# Tuning a nanobody against an anti-sigma factor antagonist

The surface this nanobody covers on its target, an anti-sigma factor antagonist, is mostly helical. Leucines and isoleucines mingle with polar and charged side chains, and a few loop residues complete the patch.

Target sequence: MDIKVHVRESDDDAYVVELGGEIDVYTSPKVKDAITELIDQGHYNLVINLEKVRYIDSTGLGVLIGGLKRVREHGGTVNLVCTNPQIKKIFDITGLVKIFGIYDDETGAQKAFA

Starting nanobody: QVQLVETGGGLVQPGGSLKLSCAASGSIDNFLAMGWYRQAPGKQRELVATMYIGGFIFSEDSVKGRFTISRDNAKNTVYLQMNSLKPEDTAVYYCNAIKLDRSLEQYWGQGTQVTVSS

Modelled complex:
């Protein structure tokens, strides 16, 4: 399994990580590397766009949680874009809807940094 | 395969304290999350506090500052220290764990009753 990872700048030093495919034990290191690189460059307001993600397991969730922890140490946060009901359900059953902002589009996710 | 056993519930007066324990069979290094839910009579079960992999902690706003979650990896045990208890904290408290694997399997304890009454 492979994952597509695209990183781009949004408004005012916010960054978007667009993901496509499946996030599991084999692909999550690539996601972690992308998030880590942004944080190491001093970018702490991140949007993780999951719109093209069809599957995420607990290792993928662990990567997102680790990223959130690191950016919060610097006063930032991680917001998610997710429209797939099956992926949204995973965040609900794990309780992660309580700690991640989850939005229907990037505009909403970006505005939440304000 | 994984069993969660809660202890520490009971009857306590308002303002009192209780410490709940949840012992897991197997290593809690294998869990994405381990924590506590509660269900009051006639209400839906709600998340109280959980500790995620890497030590990230969430606590529901109504218990922040009063309840503290902690864990002892050597004993495969998670704790909920409950201080300044109020009558609205009365509920059955359930231990919950989510396995760190592809299945996202959830495990639940039997529950322990906490009653806060004068």

All structures and outcomes here are computed, not measured in an experiment. Each design modifies the best nanobody so far, called the parent, and is compared with it. Numbering is sequential along each chain, with no antibody scheme.

## Design 1: F56Y

Does F56Y bind better than the parent, worse, or the same?

Prediction: Worse. In CDR2, F56 rests against target I65, L68, K69 and I99. Tyrosine keeps these contacts and adds a hydrogen bond to target R72, while binder Y52 loses one to the backbone of target G95. That trade does not clearly explain the decline.

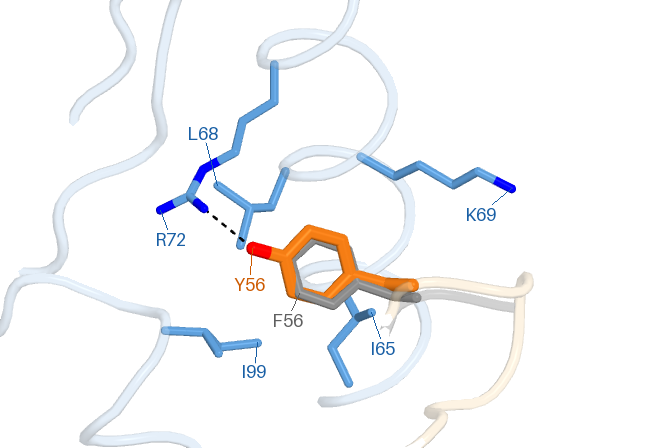
F56Y beside target I65, L68, K69, R72 and I99, with the old side chain gray, the new one orange and target residues blue. In every panel, a dashed line is a polar contact in that particular model; the description keeps to bonds found in a majority of the models.

## Design 2: F58L

Which bin does F58L belong in: stronger binder, weaker binder, or no change?

Prediction: Weaker binder. Leucine still meets target K98 and I99, but Y52 loses its bond to target G95, and F56 leaves target K69. The ring at 58 may help position its CDR2 neighbours.

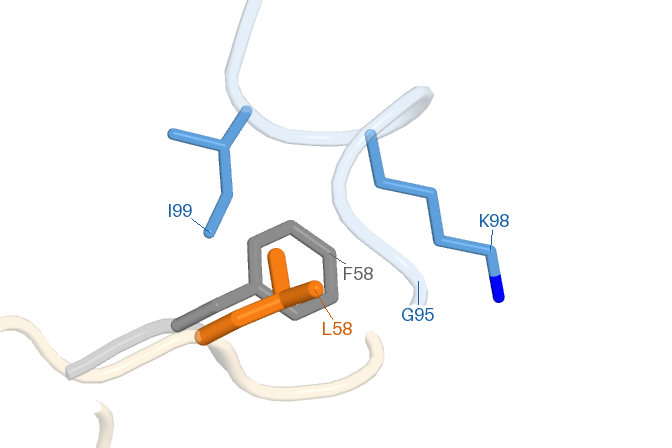
F58L with target G95, K98 and I99.

## Design 3: F58A+R102K+L104E

Would swapping in F58A+R102K+L104E be an upgrade for binding?

Prediction: No, a downgrade. In the parent's CDR3, R102 forms salt bridges with target D24 and D57, and L104 lies against target S58, L61 and I90. Putting a charge there while removing the F58 ring could cost hydrophobic contact, but the design cannot be placed reliably enough to tell.

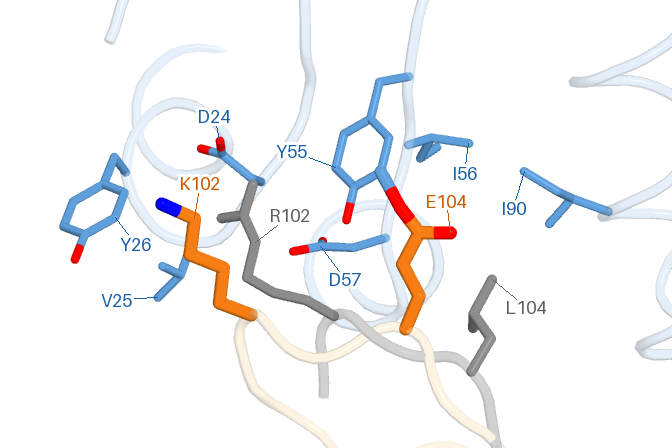
L104E and R102K with target D24, Y55, D57 and I90.

## Design 4: Y52V+G54L

Does Y52V+G54L weaken or strengthen binding?

Prediction: It weakens it greatly. The parent's Y52 nestles among target I65, L96 and I99 and hydrogen-bonds to the target backbone at T94 and G95. Valine has neither that reach nor the hydroxyl. With no dependable structure for this design, its effect cannot be separated from the added bulk at 54.

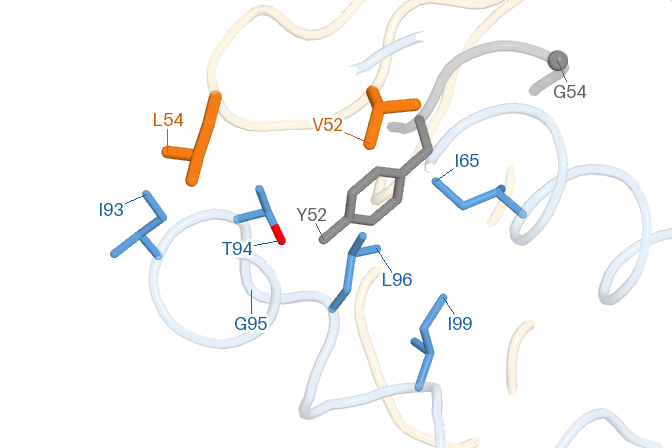
Y52V and G54L with target I65, T94, G95, L96 and I99.

## Design 5: G54E

Is G54E better, worse, or the same for binding?

Prediction: Better. Glycine offers only a backbone hydrogen bond to target K69. Glutamate forms a salt bridge with that lysine and lies along target I65 and G66, while binder L32 and I53 also reach target I65. Complementary charge and closer packing probably both help. This becomes the parent.

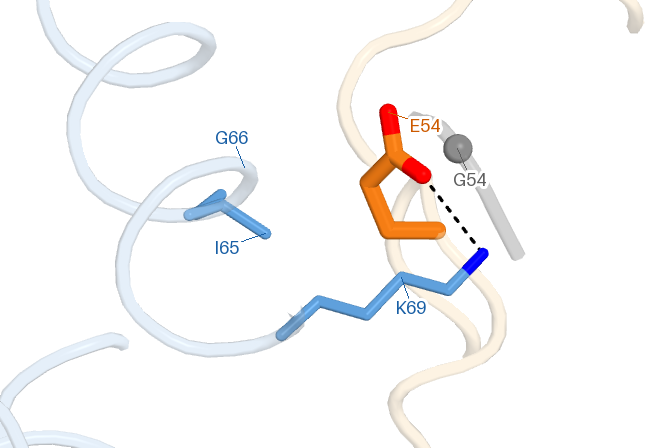
G54E with target I65, G66 and K69.

## Design 6: F58Y+Q106K

Is F58Y+Q106K a stronger binder, a weaker binder, or no change?

Prediction: Essentially no change. Either ring at 58 leans on target K98, and either side chain at 106, in CDR3, bonds to the backbone of target I93. Framework E60 gains a salt bridge to target K98, but other contacts fall away, including L32's with target I65. The parent stays.

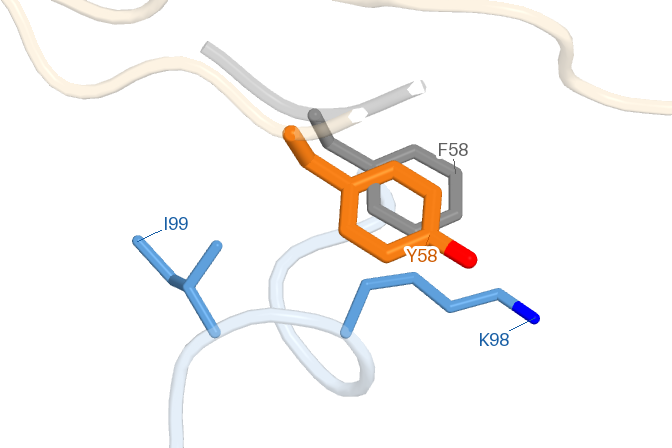
F58Y with target K98 and I99.

## Design 7: L32E+F56V+I98L

Suppose we swap in L32E+F56V+I98L. Is that an upgrade?

Prediction: No, a downgrade. In CDR1, E32 hydrogen-bonds to target S58 but gives up leucine's contacts with target L61 and I65. V56 reaches only target I65, and E54 loses its salt bridge. In CDR3, L98 touches target T94 as isoleucine does. Thinner hydrophobic packing is a plausible cause.

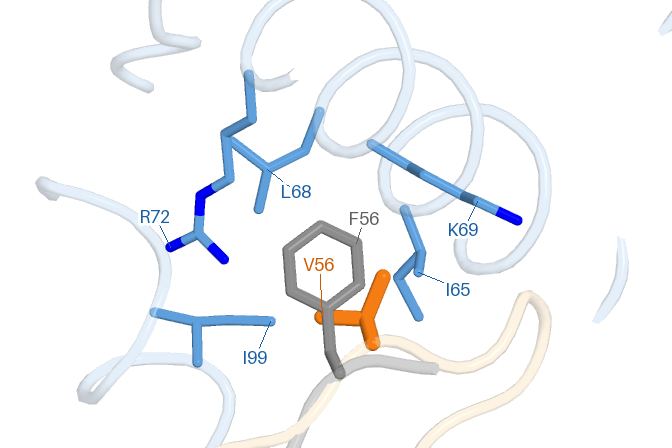
F56V with target I65, L68, K69, R72 and I99.

## Design 8: F56I+K99T+Q106E

Does F56I+K99T+Q106E strengthen binding or weaken it?

Prediction: It weakens it. I56 picks up target I99 but misses target L68 and R72. In CDR3, position 99 loses its backbone hydrogen bond to target S58, and 106 its bond to target I93. Any of these losses could contribute.

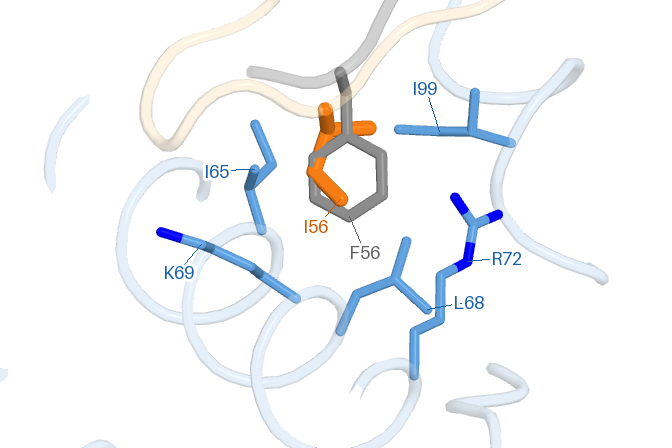
F56I with target I65, L68, K69, R72 and I99.

## Design 9: A33L+F56Y

How does A33L+F56Y compare with the parent: better, worse, or the same?

Prediction: Better. In CDR1, A33 makes no lasting contact, whereas leucine reaches target T94. Y56 hydrogen-bonds to target R72, and E60 pairs with target K98. Since F56Y alone hurts the starting nanobody, the difference may lie in L33, the inherited E54, or both. Both new substitutions carry forward.

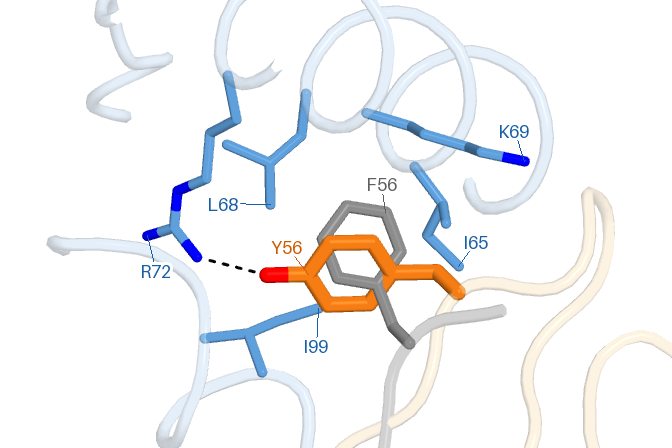
F56Y with target I65, L68, K69, R72 and I99.

## Design 10: Y56D

Where does Y56D fall: stronger binder, weaker binder, or no change?

Prediction: Much weaker binder. Aspartate forms a salt bridge with target R72 but abandons the ring's contacts with target I65, L68, K69 and I99. E60's salt bridge also goes. A charge pair apparently cannot replace broad nonpolar coverage here.

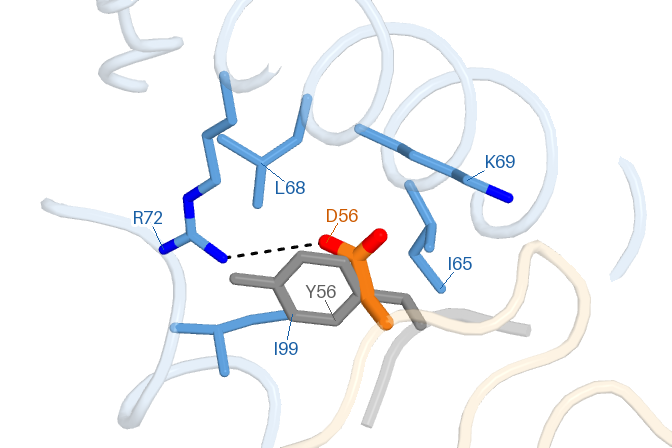
Y56D with target I65, L68, K69, R72 and I99.

## Design 11: I53L+I98W+R102T

Would I53L+I98W+R102T be an upgrade?

Prediction: No, a large downgrade. In the parent, I53 touches target I65, I98 grazes target S58 and T94, and R102 pairs with target D24. Threonine removes that positive charge, and tryptophan may crowd the interface. No trustworthy binding arrangement emerges, so the cause stays open.

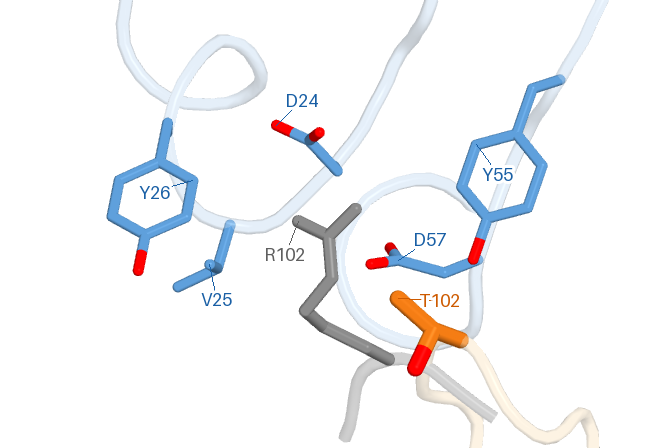
R102T, laid onto the parent's pose, with target D24, V25, Y26, Y55 and D57.

## Design 12: L32V+S103T

Does L32V+S103T loosen or tighten binding?

Prediction: It loosens it sharply. L32 sits against target S58 and L61, and S103 brushes target S58, but neither replacement holds a contact. The nanobody shifts, and the backbones of its K99 and D101 lose hydrogen bonds to target S58. Valine may be too short, though S103T could share the blame.

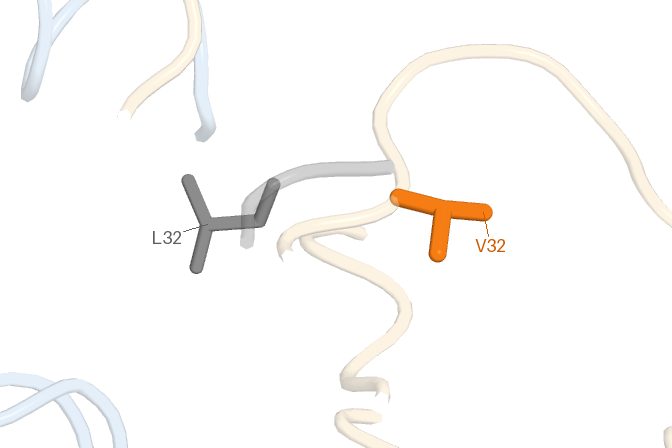
L32V, with the parent laid onto the new pose and no target residue near enough to draw.

## Design 13: I53W

Is I53W better than the parent, worse, or the same?

Prediction: Far worse. This CDR2 residue trades contact with target I65 for target G62. The bulky indole may fit poorly against the helix, although that exchange alone hardly explains so large a drop.

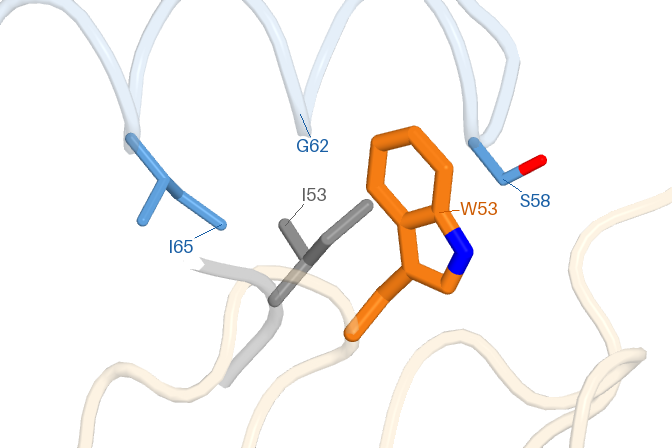
I53W with target S58, G62 and I65.

## Design 14: D101G

Which bin fits D101G: stronger binder, weaker binder, or no change?

Prediction: Stronger binder. The backbone at 101 switches its hydrogen bonding from target S58 to target Y55. Other CDR3 contacts are lost, while L32 gains target T94 and framework L47 gains target K98. Glycine may let the loop resettle, or relieve repulsion near target D57. This is the new parent.

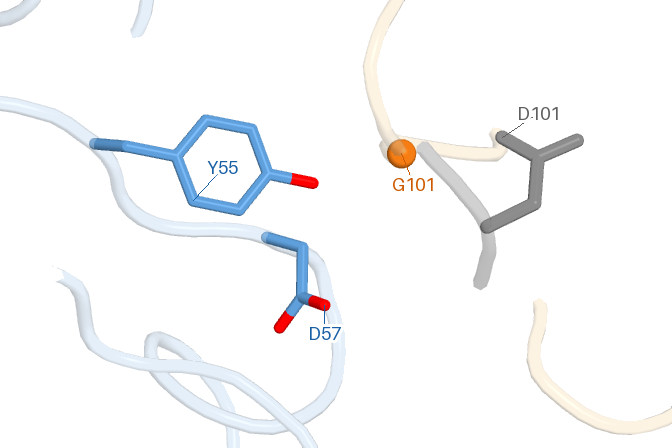
D101G with target Y55 and D57, the parent laid onto the new pose.

## Design 15: L32S

Suppose L32S goes in. Is that an upgrade for binding?

Prediction: No, a steep downgrade. Serine hydrogen-bonds to target S58 but forfeits leucine's packing against target S58, L61 and T94. Y52 also loses its bond to target G95. This lone substitution suggests that position 32 needs nonpolar bulk, in line with designs 7 and 12.

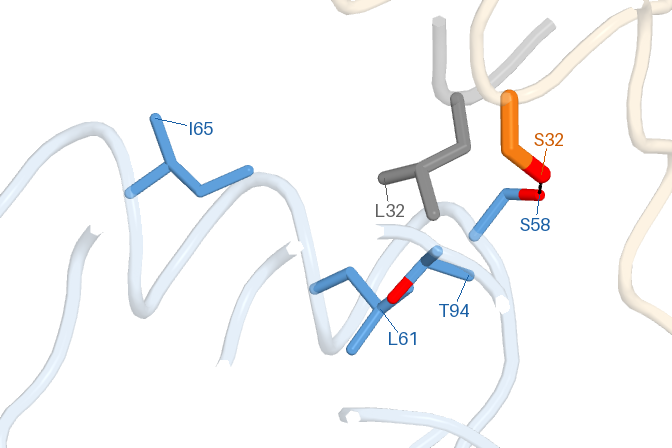
L32S with target S58, L61, I65 and T94.

## Design 16: I53V+G55D+F58Y

Does I53V+G55D+F58Y weaken or strengthen binding?

Prediction: It strengthens it. Y58 keeps the contacts with target K98 and I99, V53 skims target G62 and I65, and position 55 still only grazes target K69. Aspartate may suit that lysine's charge, but the contacts change too little to explain the gain. All three substitutions are kept.

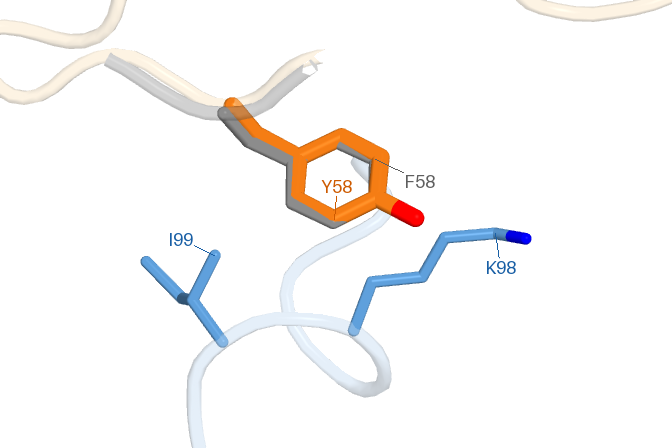
F58Y with target K98 and I99.

## What this target wants

Design 16 is the best overall and is predicted to bind far better than the start. It carries A33L+I53V+G54E+G55D+F56Y+F58Y+D101G.

Final nanobody: QVQLVETGGGLVQPGGSLKLSCAASGSIDNFLLMGWYRQAPGKQRELVATMYVEDYIYSEDSVKGRFTISRDNAKNTVYLQMNSLKPEDTAVYYCNAIKLGRSLEQYWGQGTQVTVSS

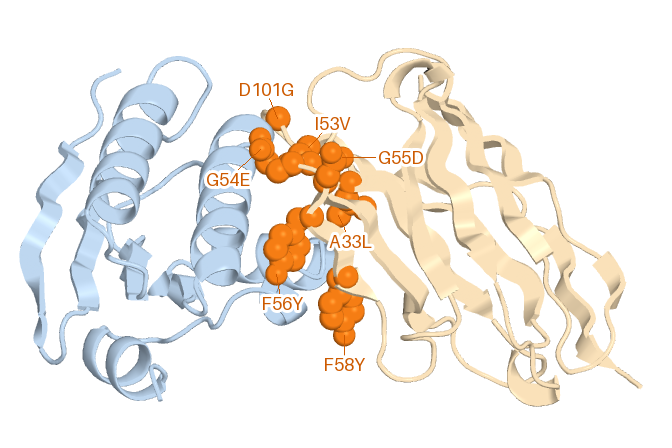
The final complex, with the target pale blue, the binder pale orange and side chains that differ from the start as orange spheres.

The predictions favor an aromatic CDR2, with Y52, Y56 and Y58 covering target I65, L68, L96, K98 and I99, and the hydroxyls at 52 and 56 adding hydrogen bonds. In CDR1 they favor leucine at 32 against target L61, with L33 alongside on target T94. Glutamate suits position 54 near target K69, and glycine suits 101, next to L100, which grips target D57, S58, L61 and I90 in the final model.

They disfavor small or polar replacements at 32, tryptophan at 53, and designs that remove the ring at 52, 56 or 58, though 52 is never changed alone. On this surface, a new hydrogen bond or salt bridge is not expected to make up for lost hydrophobic packing.